Nanobody variants against a yippee-like protein from Camellia sinensis

The target is protein yippee-like At3g55890, or possibly one domain of it: MWDGREMLYPDTLMVTFNQTTAAHFFLCCQCSTLLVLVKDLMHLIPDIMINAGIFQNVVNVDVAGEAHYRAEDANVVTDVNCKGCRKLLGWKFVFVPVQTKEVQTGRFLLHLKKLLRWDINDEPVENA

The starting nanobody, numbered sequentially like the target: QVQLVESGGGSVQAGGSLRLSCAASGRTSGLPIMAWFRQAPGKERENVAVIVRSGGLTYYAESVKGRFTISRDNAKNTVYLQMNSLKPEDTAVYYCAAVEVDDPNDPNSPTETYWGQGTQVTVSS

The predicted pose of the binder on its target:
């Protein structure tokens, strides 16, 4: 099964997924750039003010460099922007000193209101 | 690829001070984050403090705020933990950690965390 981590065009740094399987995606709500598979949503954060998901294997994003690292509690995080339109989507957990099943180093927190859920055979769904 | 060697541990009376050092060697060009952890007997390892290379960003566990100070010397690839006003509950093995960020152009590039072997700190009442 395709996991979305391979680069098809090294000079563009854009990633596509194998479309021969029935898959569900999250897209950037602004430009429809493909960001992550639904199966890679690890945890929903129930806080109504945050309304976010913890994801793995996010593609087609820019992760801000070391100069932009900041603390969220004990965690070192940095901004994650859509590569297609530069919309701020959330952050990457660069270092999580005390990992849980949900929050681990290398995972992403993406705000759900900035995503559209898309099924290959259906129209995009709001509030991904 | 990265070795961490802690030093500066020992025994002190409550109220005393110690300064821990952790020297990184090997391939150290990609160590943006260094940290201290501790583990007391029969307890889970806990984060004590975190420091980033680029900007003076520090984090401290609530139990050590105001008493401990993390710092680093990037030229020496060394992180320090100044421990003041020590309490018996600070008794633990202290571990240094360093985080390597591999490829900044790949958002899913793995990070590696390296650990030292630890140094004992004992605070007697």
């Amino acid at each position: 099964m395709w996991d979305g981590r391979e680069m098809l065009y090294p000079d563009t740094l854009m990633v596509t997924f194998n479309q021969t399987t029935a898959a569900h995606f999250f897209l950037c709500c602004q430009c429809s750039t493909l960001l992550v598979l639904v199966k890679d949503l690890m945890h929903l954060i129930p806080d109504i003010m945050i309304n976010a998901g913890i994801f793995q294997n996010v593609v087609n994003v820019d992760v801000a460099g070391e100069a932009h690292y900041r603390a969220e509690d004990a965690n070192v995080v940095t901004d994650v922007n859509c590569k297609g339109c530069r919309k701020l989507l959330g952050w990457k957990f660069v270092f999580v000193p005390v990992q849980t099943k949900e929050v681990q180093t290398g995972r992403f927190l993406l705000h759900l209101k900035k995503l559209l859920r898309w099924d290959i055979n259906d129209e995009p769904v709001e509030n991904a | 690829q990265v070795q961490l060697v802690e030093s500066g541990g020992g025994s002190v009376q409550a109220g005393g001070s110690l300064r821990l050092s952790c020297a990184a060697s090997g391939r150290t060009s990609g160590l943006p984050i260094m940290a201290w952890f501790r583990q007391a007997p029969g307890k889970e390892r806990e984060n004590v403090a975190v420091i980033v290379r680029s900007g003076g960003l520090t984090y401290y566990a609530e139990s050590v705020k105001g008493r401990f100070t993390i710092s680093r010397d990037n030229a020496k690839n060394t992180v320090y933990l100044q421990m003041n006003s020590l309490k018996p509950e600070d008794t633990a093995v202290y571990y240094c950690a360093a985080v390597e960020v591999d490829d900044p152009n790949d958002p899913n590039s793995p990070t590696e965390t390296y650990w030292g072997q630890g140094t004992q700190v004992t605070v007697s009442s």

All structures and effects on binding here are computed predictions, not measurements.

Would Y59W/P107I be a gain or a loss for predicted binding?

Result: A loss. In CDR2, tyrosine 59 lies against target D73 and A74; tryptophan keeps A74 and hydrogen-bonds to the D73 backbone. In CDR3, isoleucine 107 retains proline's contact with target F108 and backbone hydrogen bond to K92, but trades V61 for V63. Binder R53 also stops resting against target E66. Either mutation could be responsible, and the starting design remains the baseline.

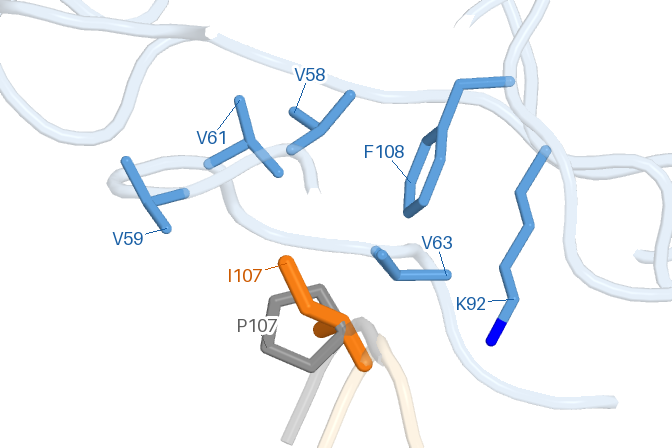
P107I near target V61, V63, K92 and F108, with the old side chain gray, the new one orange and target residues blue. Only one of the repeated predictions is pictured each time, with dashes for its possible hydrogen bonds; some don't hold up in repeat predictions, and the text doesn't count them.

Should S54G/N108D/T113R be considered a gain-of-binding variant?

Result: No, predicted binding drops sharply, and the variant cannot be placed reliably. In the baseline, CDR2's S54 only grazes target E66, and CDR3's T113 only grazes F95. Binder N108 does more, contacting target N57 and hydrogen-bonding to the V58 backbone. Aspartate lacks asparagine's side-chain hydrogen-bond donor, which may matter.

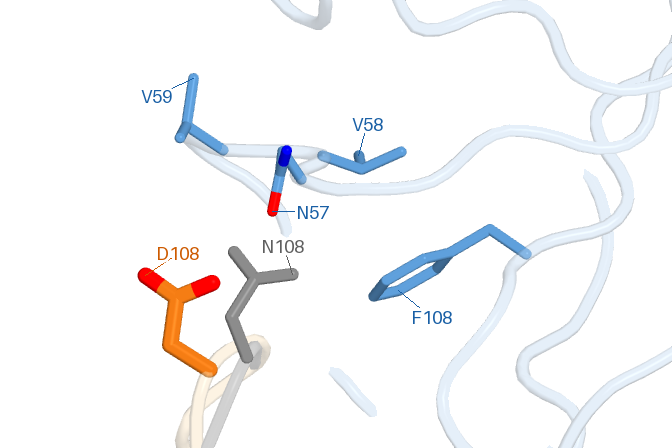
N108D with target N57, V58, V59 and F108.

Can the S29F/Y59L variant out-bind the baseline?

Result: Yes, it is predicted to, and it becomes the baseline. Position 29 in CDR1 has no lasting target contact with either residue. Leucine 59 meets target A71 where tyrosine reached D73 and A74, and binder V52 gains target Y69. A smaller nonpolar side chain may let CDR2 settle closer, though neither mutation is tested alone.

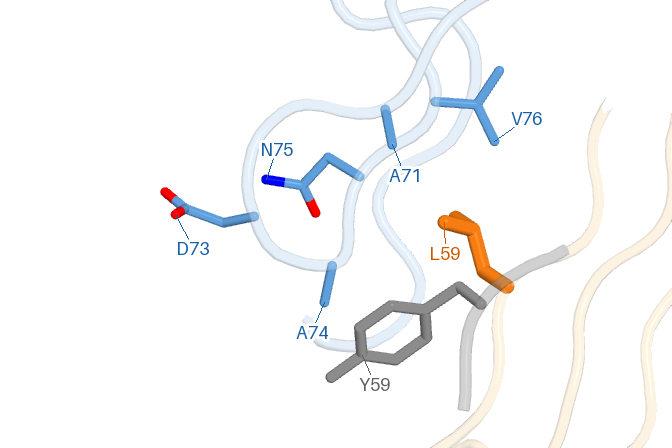
Y59L with target A71, D73, A74 and V76.

Would G55N/N105Y/T111I help or hurt predicted binding?

Result: It helps, and all three mutations are carried forward. Asparagine 55 in CDR2 hydrogen-bonds to the backbone of target A67 and Y69, where glycine made no stable contact. Isoleucine 111 in CDR3 keeps threonine's contact with target T105 and adds the nonpolar V94, while binder position 105 stays off the interface. Binder S54 now engages target E66, and V52 takes over target V76 from L57. Both the polar and nonpolar additions plausibly contribute.

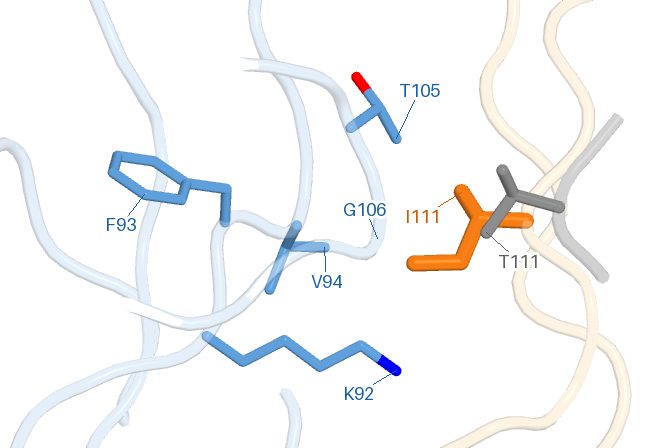
T111I with target K92, V94, T105 and G106.

Does P107Y/N108M count as a gain-of-binding variant?

Result: No, it is expected to lose heavily. Both CDR3 positions let go, giving up target V61, F108 and N57 and the hydrogen bonds to K92 and V58. CDR1 also loses target Y69 and V94. Binder D102 gains a salt bridge to target K92 and V101 reaches V94, apparently too little to compensate.

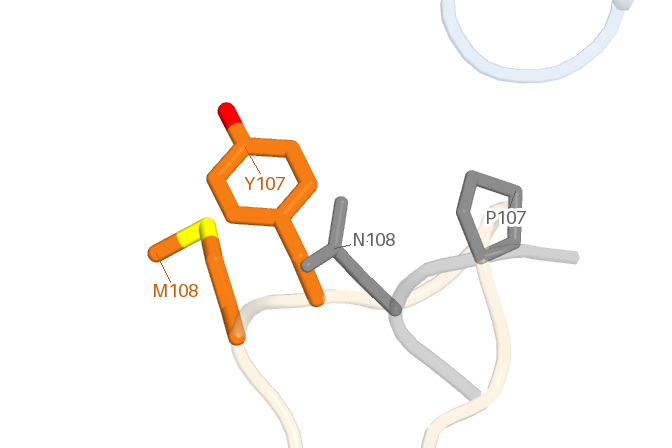
P107Y/N108M, with the old binder laid onto the new pose and no target residue close enough to draw.

Can A35I/P107Y/N108Y bind better than the baseline?

Result: No, it falls far short in the prediction. Isoleucine 35 in CDR1 presses on target F95, which alanine only brushed, but both tyrosines disengage and the pose shifts. CDR1 loses target Y69 and V76. The large rings probably do not fit where proline and asparagine held CDR3 down.

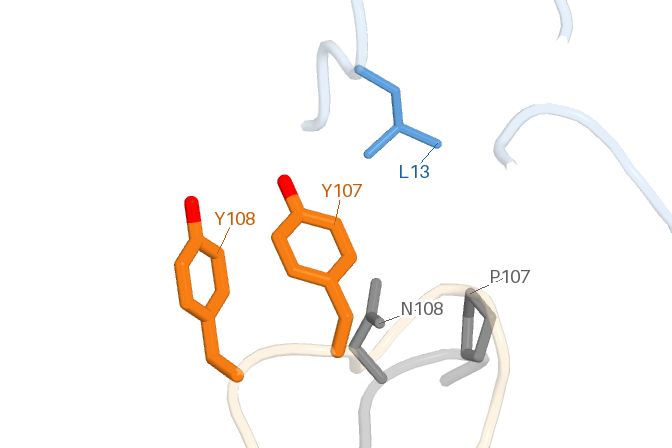
P107Y/N108Y near target L13, with the old binder laid onto the new pose.

Would V50A/R53E be a gain or a loss for modelled binding?

Result: A loss. Both mutations lie in CDR2. Alanine 50 still touches target F95, with less nonpolar surface than valine. Glutamate 53 replaces arginine's salt bridge to target E66 with a nearby like charge, so repulsion is a likely contributor. Binder L59 gains target A74 and V76, while I111 loses V94.

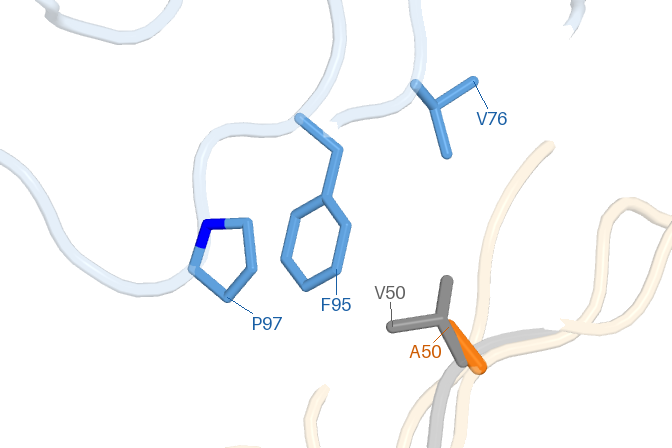
V50A with target V76, F95 and P97.

Should I33Y/P107W be considered a gain-of-binding variant?

Result: No, the predicted loss is large, and no dependable pose emerges. In the baseline, CDR1's I33 nestles among target Y69, V76, V94 and F95, and P107 sits against target V61 and F108. Bulky aromatics could crowd either hydrophobic site.

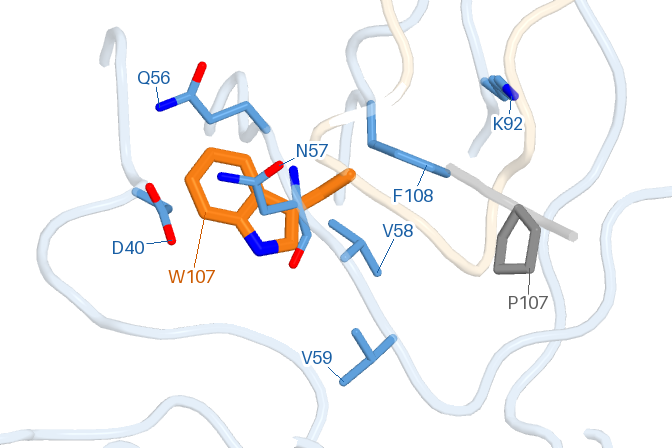
P107W laid onto the earlier design's pose, with target N57, V58, V59, K92 and F108.

Can the P107V/I111Q variant out-bind the baseline?

Result: No, it is predicted to fall well short. Valine 107 keeps target F108 and the hydrogen bond to K92 but swaps V61 for V63, as isoleucine did. Polar glutamine 111 only skims target V94 and T105, where isoleucine made firm contact. Binder N55 loses its bond to target A67, while D102 pairs with K92. Losing proline's rigidity and isoleucine's nonpolar surface may both cost something.

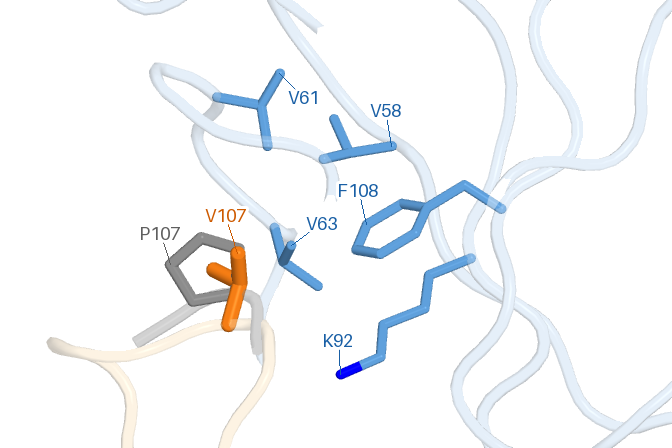
P107V with target V61, V63, K92 and F108.

Would N55P/L59Y/I111T raise or lower predicted binding?

Result: It lowers it greatly. Proline 55 cannot donate hydrogen bonds, and those to the backbone of target A67 and Y69 disappear, as do binder S54's to E66 and A67. Tyrosine 59 returns from target A71 to D73 and A74, and threonine 111 loosens from V94 and T105. This undoes much of what accompanied the earlier gains.

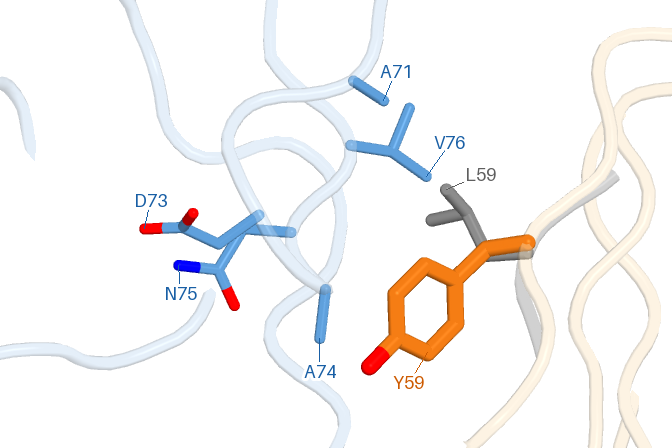
L59Y with target A71, D73, A74 and V76.

Is L57W/S109Q a gain-of-binding variant?

Result: No, modelled binding falls steeply. In CDR2, leucine 57 covers target R70 and A71, whereas tryptophan keeps only A71. Binder S54 and N55 lose their bonds to target A67, and L59 loses A71, suggesting that the large ring displaces the loop. CDR3 position 109 remains marginal to target K92.

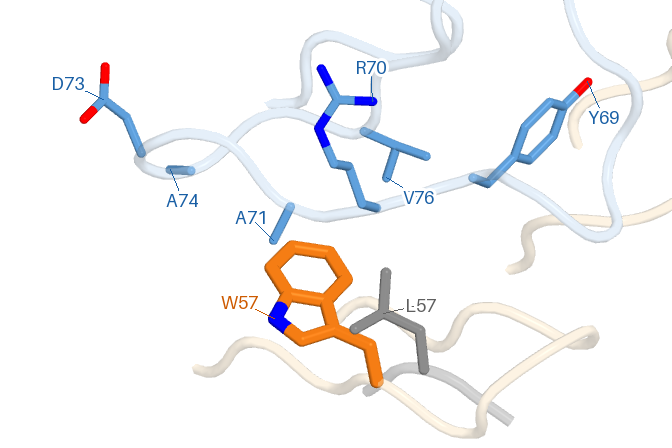
L57W with target Y69, R70 and A71.

Can R53Y/P104M out-bind the baseline?

Result: No, it roughly ties in the prediction and is not kept. Tyrosine 53 gives up the salt bridge to target E66, and methionine 104 in CDR3 loses proline's faint touch on target V63. Binder N108 gains a hydrogen bond to the target N57 backbone. The salt bridge seems dispensable in this setting.

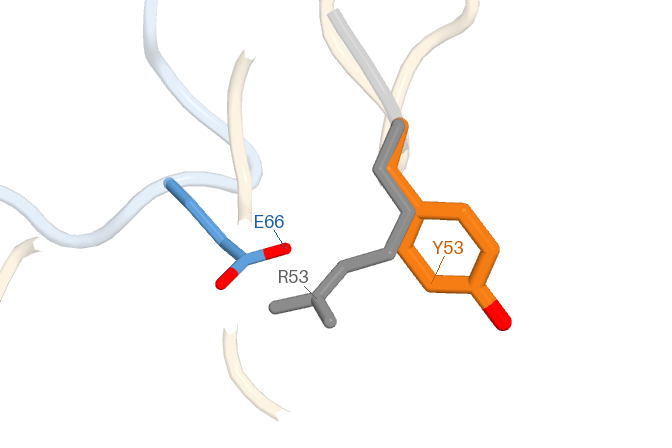
R53Y with target E66.

Would G30N/S54G/S109G be a gain or a loss for predicted binding?

Result: A gain, making this the new baseline. The contacts do not explain it. Position 30 in CDR1 stays away from the target, position 109 still only grazes target K92, and glycine 54 gives up serine's hydrogen bonds to target E66 and A67. Glycine may ease the loop conformations. This outcome also suggests S54G was not the main problem in S54G/N108D/T113R.

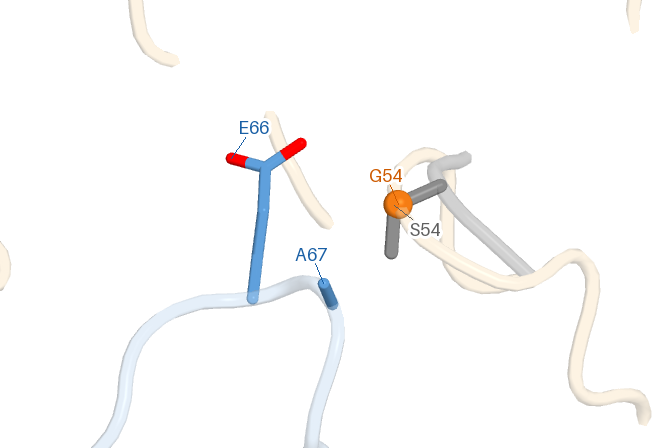
S54G with target E66 and A67.

Should V50L/L59Q/V99I be considered a gain-of-binding variant?

Result: No, a large loss is predicted. Leucine 50 adds target V76 to F95, glutamine 59 keeps A71 and bonds to the D73 backbone, and CDR3's isoleucine 99 stays on F95. However, binder I33 loses target V76 and V94, and P32 loses Y69. Extra bulk around target F95 may push CDR1 out of place.

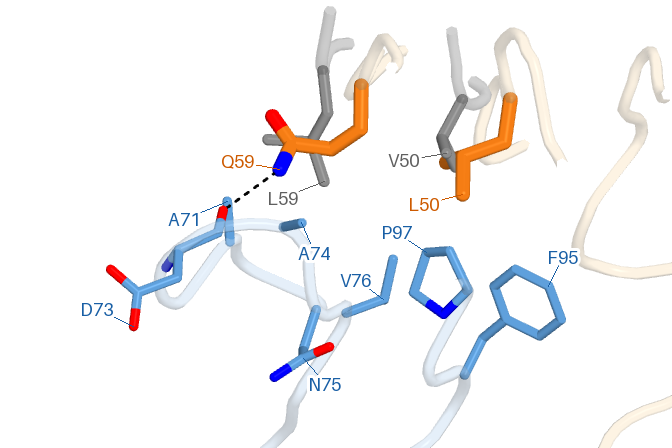
L59Q and V50L with target A71, D73, V76 and F95.

Can the R53Y/G54D/I111H variant beat the baseline?

Result: No, its computed binding is far weaker. Tyrosine 53 leaves target E66, while aspartate 54 brings a negative charge against it. Histidine 111 loses isoleucine's contact with target T105, and binder P32 loses target Y69. Since R53Y appeared in a tie earlier, the other two mutations are the likelier causes.

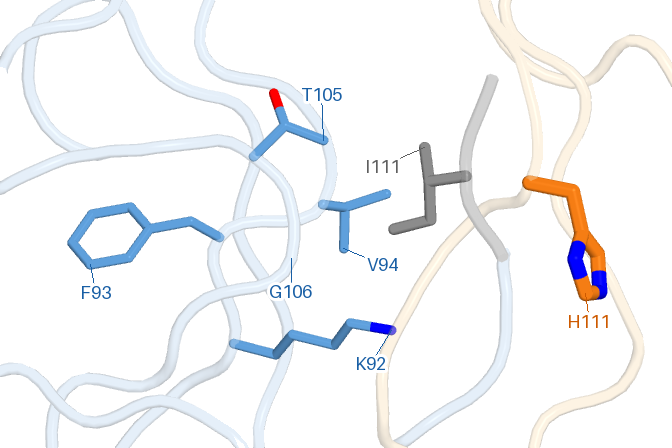
I111H with target V94, T105 and G106.

Would V50Y/L59M/N108W help or hurt expected binding?

Result: It hurts badly. Tyrosine 50 reaches beyond target F95 to V76, P97 and the A74 backbone, while methionine 59 loosens from A71. Tryptophan 108 abandons target N57 and the V58 hydrogen bond for M7 and V59. Binder I33, F37 and P107 lose target V94, P97 and V61, respectively, so the larger side chains seem to gain contacts at their neighbours' expense.

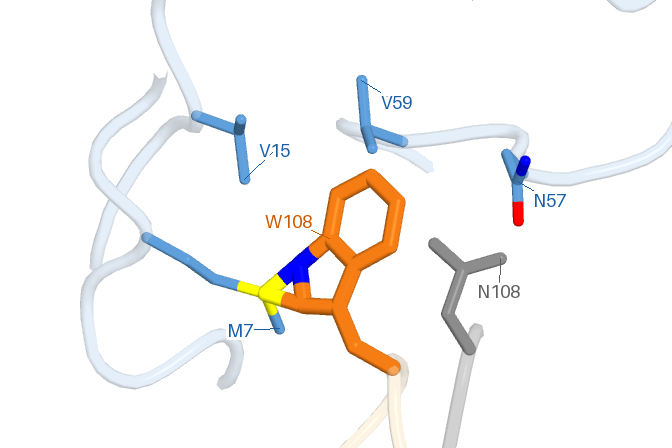
N108W with target M7, N57 and V59, the old binder laid onto the new pose.

Does G54A/V101A/P104S qualify as a gain-of-binding variant?

Result: No, it is predicted to lose substantially. Alanine 54 contacts target E66 and A67 more fully than glycine. In CDR3, alanine 101 and serine 104 shed light touches on target V94 and V63, and binder I33 loses V94. Such small changes hardly explain the drop; altered loop shape is one possibility.

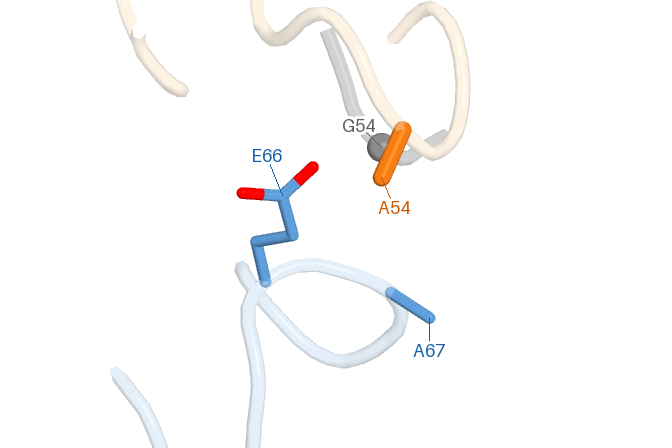
G54A with target E66 and A67.

Can V52F/G54E/N108G out-bind the baseline?

Result: No, it falls far short in the prediction, with no trustworthy pose. Phenylalanine may overfill the space CDR2's V52 occupies against target Y69 and V76. Glutamate 54 would put a like charge near target E66, and glycine 108 removes the side chain that meets target N57 and V58.

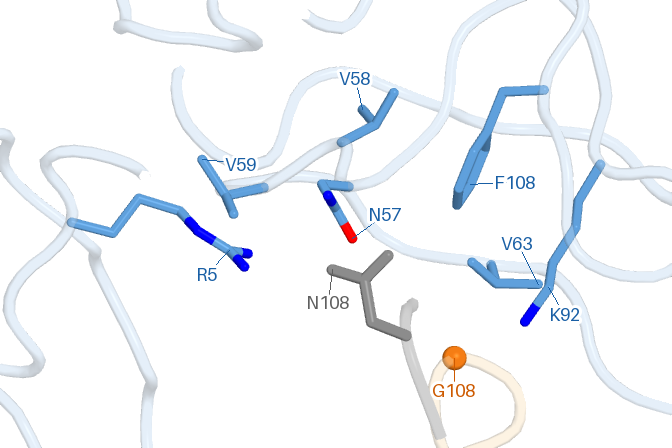
N108G laid onto the earlier design's pose, with target N57, V58 and V59.

The best design carries S29F/G30N/S54G/G55N/Y59L/N105Y/S109G/T111I and is predicted to bind far better than the start, with a confidently modelled interface: QVQLVESGGGSVQAGGSLRLSCAASGRTFNLPIMAWFRQAPGKERENVAVIVRGNGLTLYAESVKGRFTISRDNAKNTVYLQMNSLKPEDTAVYYCAAVEVDDPYDPNGPIETYWGQGTQVTVSS

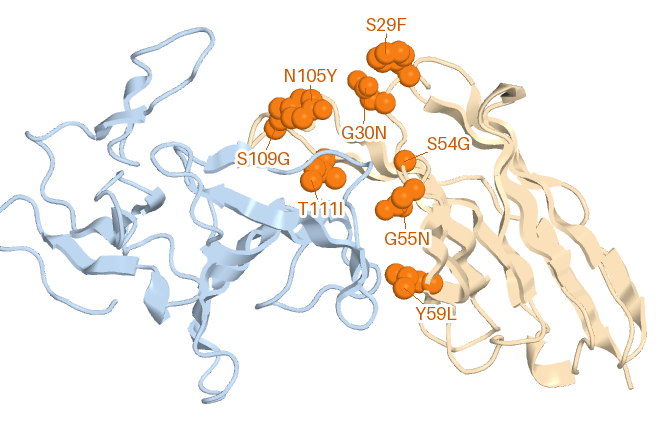
The final complex, with the target pale blue, the binder pale orange and side chains that differ from the start as orange spheres.

What does this target want from a binder? The predictions favor compact nonpolar side chains on its hydrophobic patch of Y69, V76, V94 and F95. Binder P32, I33, V50, V52 and V99 cover this patch, with framework F37 and N47 reaching target P97. In CDR2, they favor asparagine 55 for bonding to the backbone of target A67 and Y69, leucines 57 and 59 against target A71, and glycine at 54. In CDR3, they favor proline 107 against target V61 and F108, asparagine 108 beside target N57 and V58, and isoleucine 111 at target T105.

The predictions argue against acidic residues near target E66, extra bulk at binder positions 33, 50, 52 and 57, and polar residues at 111. Every variant that replaces binder P107 or N108 fares worse. Because the mutations come in groups, these preferences are inferences from recurring patterns.